The target was the DUF7683 domain-containing protein from Empedobacter.

Target sequence: MQNLSRFIEEYDHSDDSLHNEFELEISTEQILTHLDNFILYDDDYPNEIYDSYRLTLQQIEKLKPFLKENTSLIAGFVKYSYFLTCYADSSK

Starting nanobody binder, numbered sequentially along the chain: QWQLVESGGGLVQAGGSLRLSCTASGFTSIIIRMGWYRQTAGNEREWVAFIYSGGSAKYADSVKGRFTISRDNAKNTVYLQMNSLKPEDTAVYYCAAKVIEAGSPDGVKQYWGQGTPVTVSS

Structure prediction before any mutation:
């Protein structure tokens, strides 16, 4: 239950395809304390956060400091939607 | 056109085992989790087990230690191994898939299979 990898994933509105991923170095505690208006689904684990959550611009801005070195993101909400995602092993 | 196709249901004696499978096809975006709900007559569907695209799994308390969910990503198929079955496990088991869908209110939508009946006799 360790080695969770977390990303901001960018999906194209036209076909819901994954367009890009931006890896984060962030803990569950940091997500819960730094994201404004972040509401866990009733069927997710609060200490693990396994599900995918659509992000607002404000939430992306709060996550930007946690982007891995040499990773940058310029959000384009006209064309894309953004999700906080989780993978259970580092092989992602 | 998308499909969720369940199989593996049937009649089994208490203490026995069954293996359910569910194959997703025709989805054009990412399936972020797949798993099962179950429903008995006169009751609402209740969740049983899910596996997320990242590999994490969760189980309802009533099935922990007896049921195991697993996934074959190459086939978009999930399996539910049901061991030590009890009469109270009798239900119609429905496959469910949560899929990225930008037009939905939360950016995701849940899709349902047709259901596969499981009967556990004493």
């Amino acid at each position: 239950m360790q080695n969770l990898s977390r990303f901001i994933e960018e999906y194209d509105h036209s076909d819901d395809s994954l367009h890009n991923e931006f890896e984060l170095e962030i803990s569950t505690e940091q997500i819960l304390t730094h994201l404004d208006n972040f509401i866990l689904y009733d069927d997710d684990y609060p200490n693990e956060i396994y599900d995918s959550y659509r992000l607002t611009l404000q939430q992306i801005e709060k996550l930007k400091p946690f982007l891995k070195e040499n990773t940058s993101l310029i959000a384009g909400f006209v064309k894309y939607s953004y999700f906080l995602t989780c993978y259970a092993d580092s092989s992602k | 056109q998308w499909q969720l196709v369940e199989s593996g249901g049937g009649l089994v004696q208490a203490g026995g085992s069954l293996r359910l499978s569910c194959t997703a096809s025709g989805f054009t975006s990412i399936i972020i989790r797949m798993g099962w709900y179950r429903q008995t007559a006169g009751n609402e569907r209740e969740w049983v087990a899910f596996i997320y695209s990242g590999g994490s799994a969760k189980y309802a308390d009533s099935v922990k230690g007896r049921f195991t969910i697993s996934r074959d990503n190459a086939k978009n198929t999930v399996y539910l191994q049901m061991n030590s079955l009890k009469p109270e496990d009798t239900a119609v088991y429905y496959c469910a898939a949560k899929v990225i869908e930008a037009g939905s209110p939360d950016g995701v939508k849940q899709y349902w299979g047709q259901g596969t009946p499981v009967t556990v006799s004493s």

All structures and changes in binding here were computed predictions, not measurements.

## Mutant 1: Y52K

Y52K was disfavored by the calculation, so the start remained the running best. In the binder's CDR2, Tyr52 had rested against target Tyr50 and Asp51. The lysine mutant could not be placed reliably, but a flexible chain may have been a poor substitute for the ring.

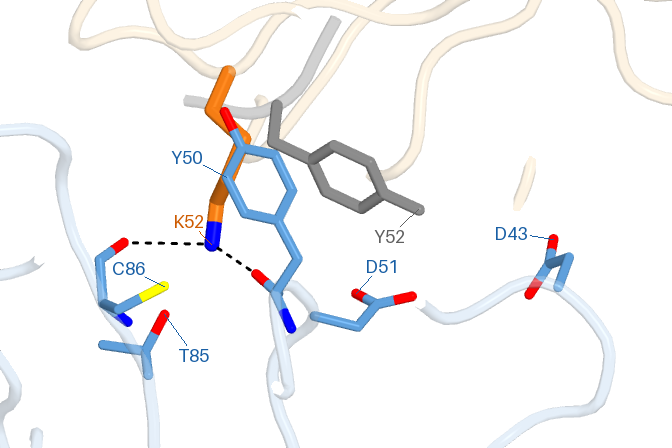
Y52K, with the old side chain gray, the new one orange, and target Asp43, Tyr50, Asp51, Thr85 and Cys86 blue. The close-ups each come from a single predicted structure, whose polar contacts are dashed; the text counts only contacts that most of the models share.

## Mutant 2: I100S+P105W

The calculation strongly disfavored I100S+P105W. In CDR3, Ile100 had lain against target Tyr11 and Phe83, while the Pro105 backbone hydrogen-bonded to target Arg54. The mutant's position on the target was uncertain, and neither swap could be blamed separately.

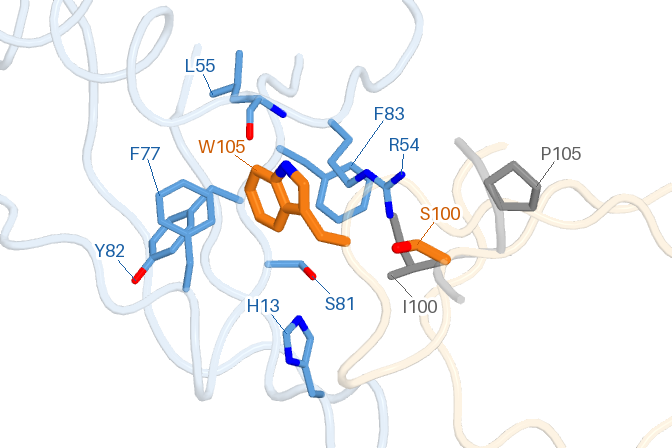
I100S+P105W laid onto the earlier design's pose, near target His13, Arg54 and Phe83.

## Mutant 3: K58H+A102L

K58H+A102L was strongly favored and became the running best. In CDR2, His58 kept the lysine's contacts with target Tyr45 and the Asp43 backbone, and added Asp44 and Tyr50. In CDR3, Ala102 had packed only against target His13, whereas leucine also lay against Tyr11, Asp16, Ser81 and Phe83. Filling this partly aromatic pocket plausibly helped, although the two swaps were not tested apart.

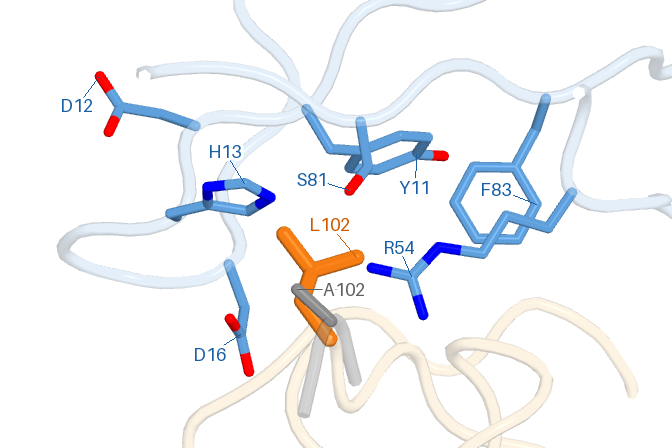
A102L among target Tyr11, His13, Asp16, Ser81 and Phe83.

## Mutant 4: Y52F

Y52F, which removed a single hydroxyl, was strongly disfavored. Phenylalanine met target Tyr50 and Asp51 just as tyrosine had, so the contacts did not explain the drop. A ring with a polar group may have better suited these acidic surroundings.

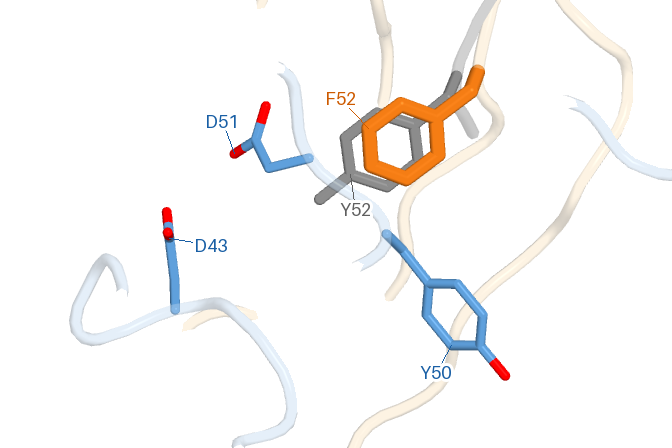
Y52F beside target Asp43, Tyr50 and Asp51.

## Mutant 5: I100R

The calculation was indifferent to I100R, and the swap was not kept. Arginine preserved the packing against target Tyr11 and Phe83, probably through its long hydrocarbon stem. Its added hydrogen bond to target Ser52 brought no net benefit.

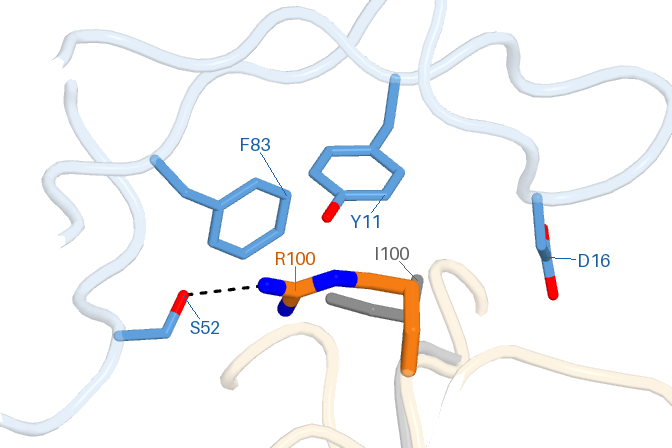
I100R with target Tyr11, Asp16, Ser52 and Phe83.

## Mutant 6: A57I+L102R

A57I+L102R was disfavored by a wide margin. Binder position 57, in CDR2, only grazed target Tyr50 with either side chain. Arg102 lay against target His13 and hydrogen-bonded to its backbone, but lost leucine's contacts with Tyr11, Asp16, Arg54, Ser81 and Phe83. That loss seemed the likelier cause, though this pair alone could not establish it.

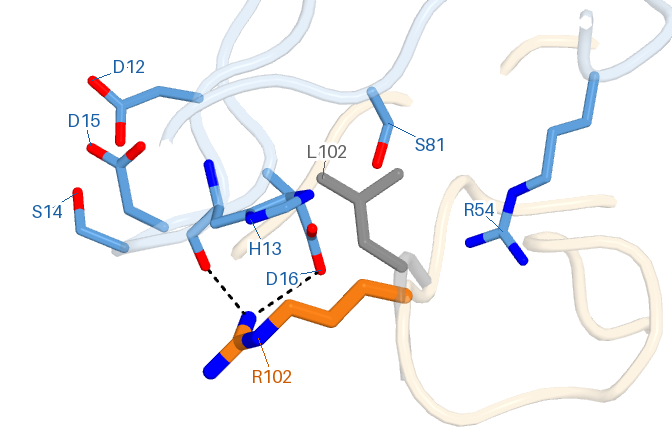
L102R near target His13, Asp16, Arg54 and Ser81.

## Mutant 7: A57I

On its own, A57I was favored and joined the running best, which implicated L102R in the previous result. Ile57 made only marginal contact with target Gln2 and Tyr50, and the binder's framework Trp47 lost its packing against target Tyr45. The contacts offered no clear reason for the gain.

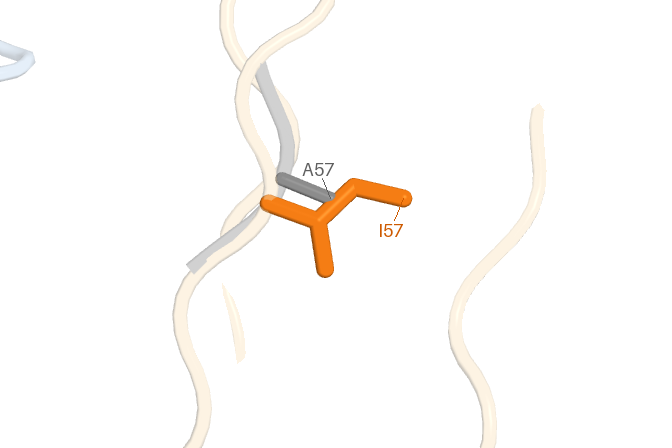
A57I, with no target residue close enough to be drawn.

## Mutant 8: H58L

The calculation favored H58L, and it was carried forward. Leucine stayed against target Tyr45 and Tyr50 but gave up histidine's contacts with Asp44 and the Asp43 backbone. Binder Trp47 regained target Tyr45, and the binder's Ile57 backbone formed a hydrogen bond to target Gln2. Replacing histidine may have let these neighbors settle more comfortably.

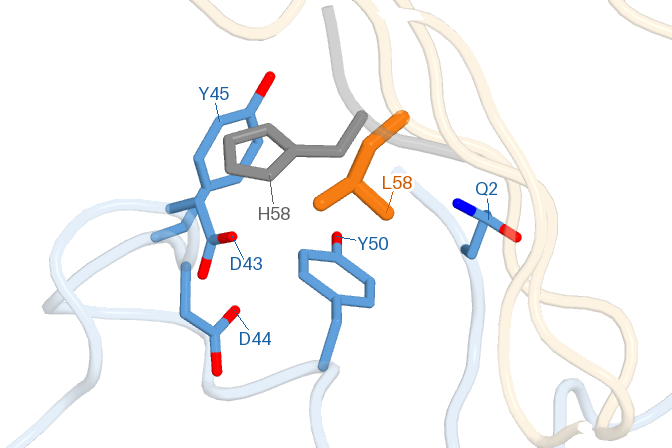
H58L beside target Asp43, Asp44, Tyr45 and Tyr50.

## Mutant 9: I100S+G107E

Together, the CDR3 swaps I100S+G107E were heavily disfavored. Ser100 still reached target Phe83 but lost Tyr11. Gly107 had brushed target Arg54 and Phe83, while glutamate found no stable partner. Reduced nonpolar coverage, an added negative charge or a less flexible loop could each have contributed.

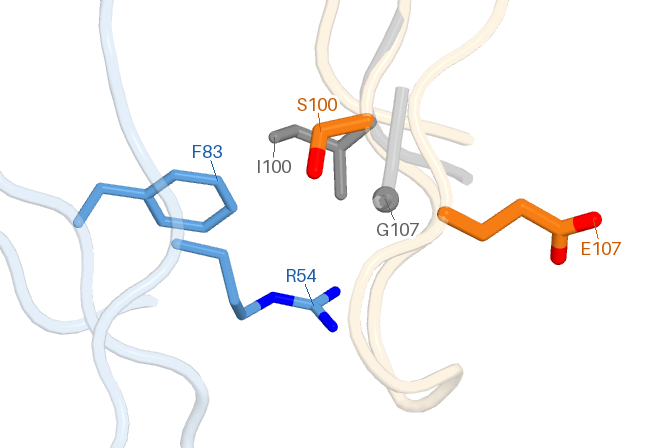
I100S+G107E near target Arg54 and Phe83, with the old binder laid onto the new pose.

## Mutant 10: R33D

Reversing a CDR1 charge with R33D was strongly disfavored. Arg33 had formed salt bridges with both target Asp43 and Asp51. Aspartate still touched Asp51 but put a negative charge close to both carboxylates, presumably turning attraction into repulsion.

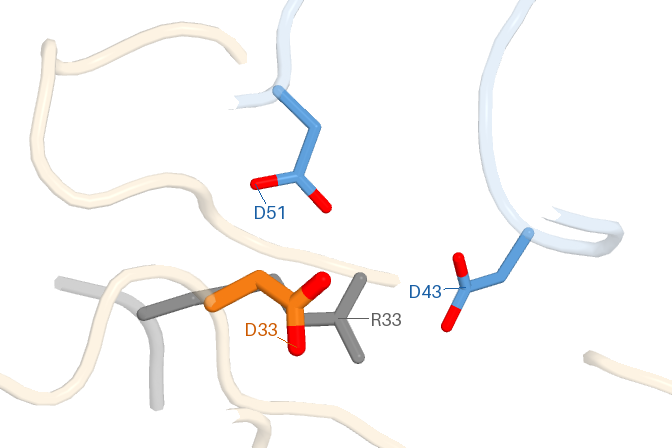
R33D facing target Asp43 and Asp51.

## Mutant 11: I30F+Y52R

The calculation sharply disfavored I30F+Y52R. In CDR1, Ile30 had rested on target Leu18, whereas phenylalanine only skimmed Tyr11. Binder Arg52 hydrogen-bonded to target Ser52, Thr85 and the backbones of Tyr50 and Cys86, but no longer lay against Asp51. The new bonds did not rescue the pair, and either swap could have caused the drop.

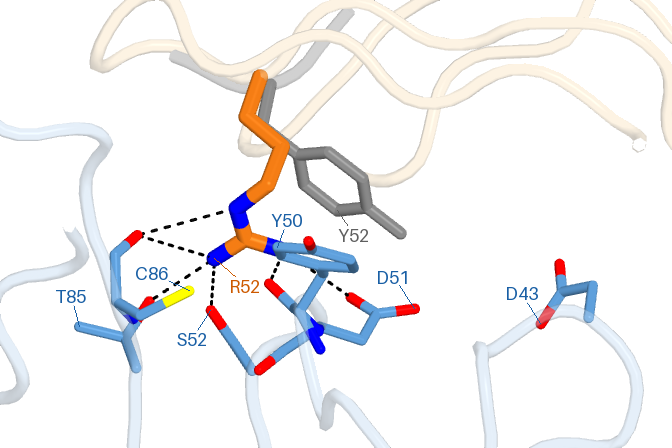
Y52R among target Tyr50, Asp51, Ser52, Thr85 and Cys86.

## Mutant 12: L102E

L102E was strongly disfavored against the running best. Glutamate hydrogen-bonded to target His13 and Ser81 but lost leucine's packing against Tyr11 and Phe83. As with arginine, a charged side chain appeared to be a poor replacement for nonpolar bulk in this pocket.

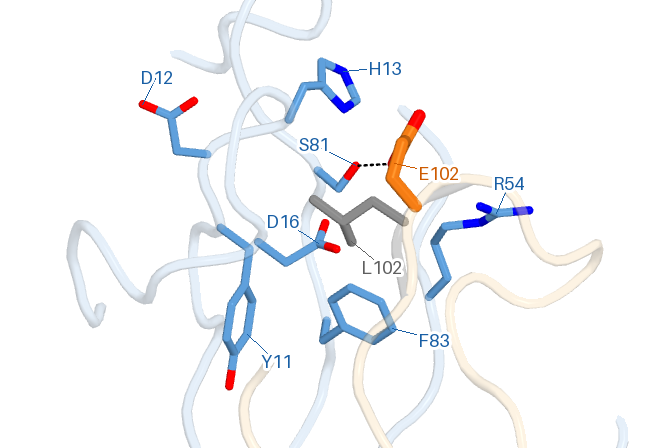
L102E with target Tyr11, His13, Asp16, Ser81 and Phe83.

## Mutant 13: Y52H

Y52H came out about even, so tyrosine stayed. Histidine kept the contacts with target Tyr50 and Asp51, and binder Leu58 picked up target Asp44. Set beside the phenylalanine and lysine results, this suggested that the position needed both a ring and some polarity.

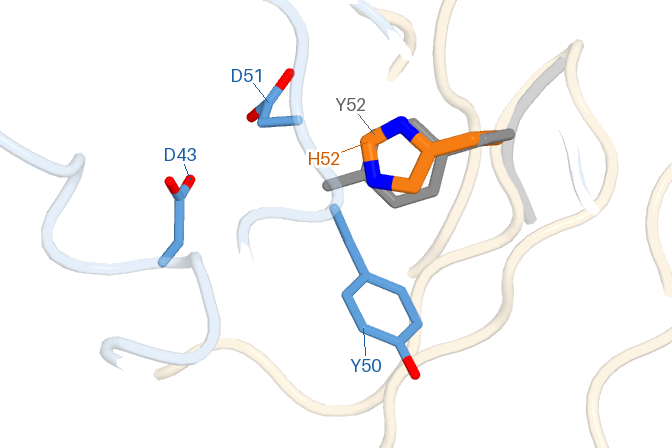
Y52H next to target Asp43, Tyr50 and Asp51.

## Mutant 14: G54I

The CDR2 swap G54I was heavily disfavored. Gly54 had made a main-chain hydrogen bond with the backbone of target Ala88. Isoleucine lay against target Cys86 and Tyr87, but that bond disappeared, as did the one from binder Ile57 to target Gln2. The branched side chain probably held the backbones apart.

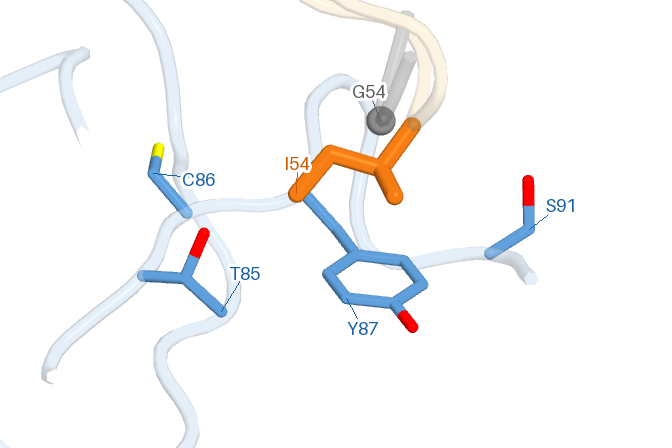
G54I near target Thr85, Cys86, Tyr87 and Ser91.

## Mutant 15: G54S+G55N

The calculation disfavored G54S+G55N. Ser54 preserved the backbone bond to target Ala88 and added contacts with Cys86 and Tyr87. Asn55, like the glycine before it, hardly reached target Gln2 and Ala88. The contacts did not account for the decline, though losing either glycine may have strained the CDR2 turn.

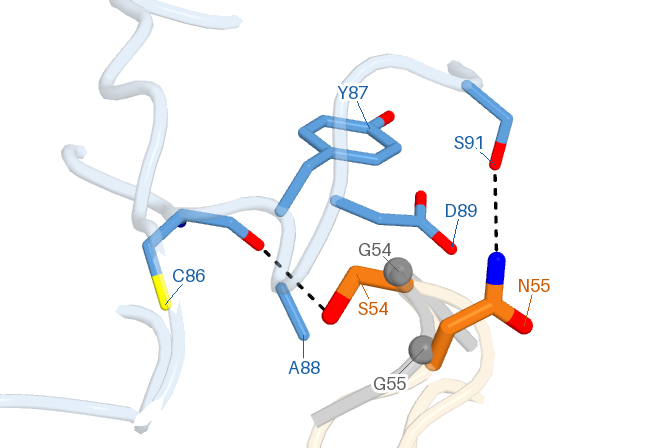
G54S+G55N alongside target Cys86, Tyr87 and Ala88.

## Mutant 16: L58G

L58G was neither favored nor disfavored, and leucine was retained. Glycine gave up the packing against target Tyr45 and Tyr50, while binder Lys64 came into contact with that same Tyr45. This may have compensated, or the earlier gain from H58L may have owed more to removing histidine than to adding leucine.

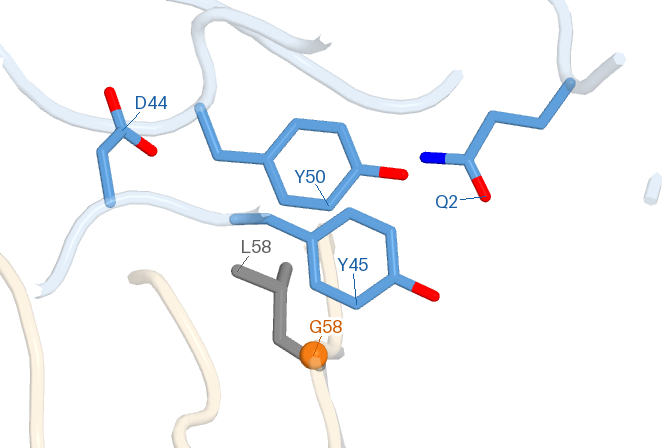
L58G with target Gln2, Asp44, Tyr45 and Tyr50.

## Mutant 17: I100R

Repeated on a running best that now carried Ile57 and Leu58, I100R was disfavored. Arginine again kept isoleucine's contacts with target Tyr11 and Phe83 and added a hydrogen bond to Ser52. Nothing in these contacts explained why a previously neutral swap now carried a cost.

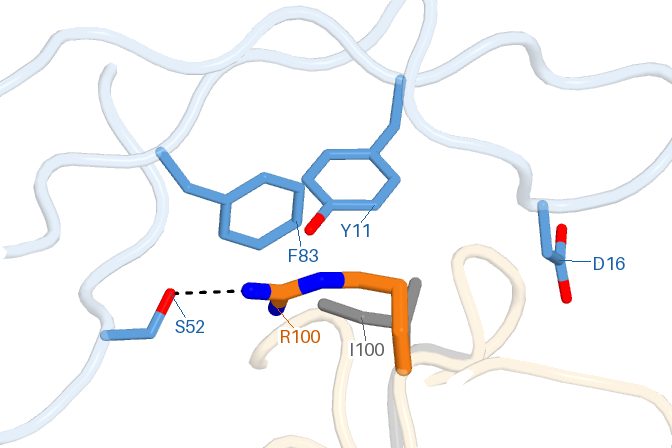
I100R beside target Tyr11, Asp16, Ser52 and Phe83.

## Mutant 18: I30Y+R33Q

I30Y+R33Q was strongly disfavored by the calculation. Tyr30 lost isoleucine's contact with target Leu18 and only grazed Tyr11, while Gln33 lost both salt bridges to target Asp43 and Asp51. A cost from removing the positive charge would fit R33D, but the swap at position 30 may also have mattered.

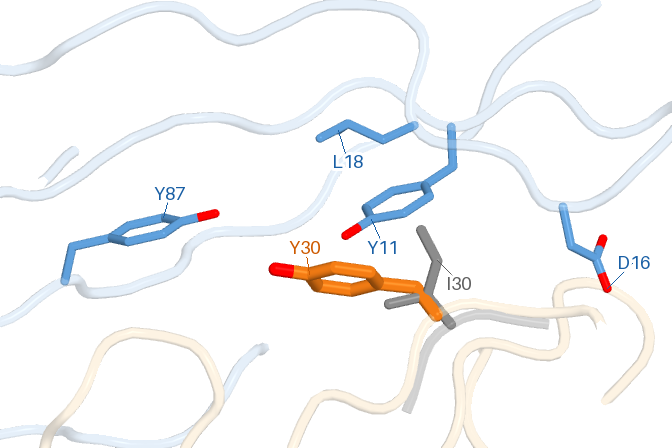
I30Y near target Tyr11, Asp16, Leu18 and Tyr87.

## The overall best design

Mutant 8 was the overall best and was strongly favored over the start, from which it differed by A57I+K58L+A102L.

Final sequence: QWQLVESGGGLVQAGGSLRLSCTASGFTSIIIRMGWYRQTAGNEREWVAFIYSGGSILYADSVKGRFTISRDNAKNTVYLQMNSLKPEDTAVYYCAAKVIELGSPDGVKQYWGQGTPVTVSS

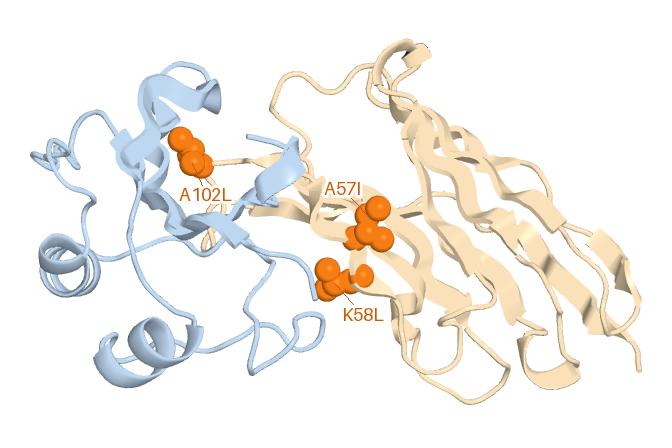
The final complex, with the target pale blue, the binder pale orange and side chains that differ from the start as orange spheres.

## What the predictions favored

The predictions favored a binder that met the target's acidic patch with positive charge: Arg33 bridged target Asp43 and Asp51, and binder Lys98 also paired with the latter. Nearby, binder position 52 did best with a polar ring, either tyrosine or histidine, against target Tyr50 and Asp51.

In CDR3, the preferred side chains were aliphatic. Leu102 filled the pocket around target Tyr11, His13 and Phe83, with binder Ile100 alongside, where arginine was at best neutral. In CDR2, the calculation favored keeping Gly54 and Gly55 by the target's Ala88 backbone. It also preferred isoleucine to alanine at binder position 57, and accepted leucine or glycine at 58.

The binder swaps to avoid were an acid at 33, a charge at 102, phenylalanine or lysine at 52, and branched bulk at 54. Aromatics at 30 and serine at 100 were suspect, though seen only in pairs. Extra hydrogen bonds did not reliably improve predicted binding, especially when existing packing was lost.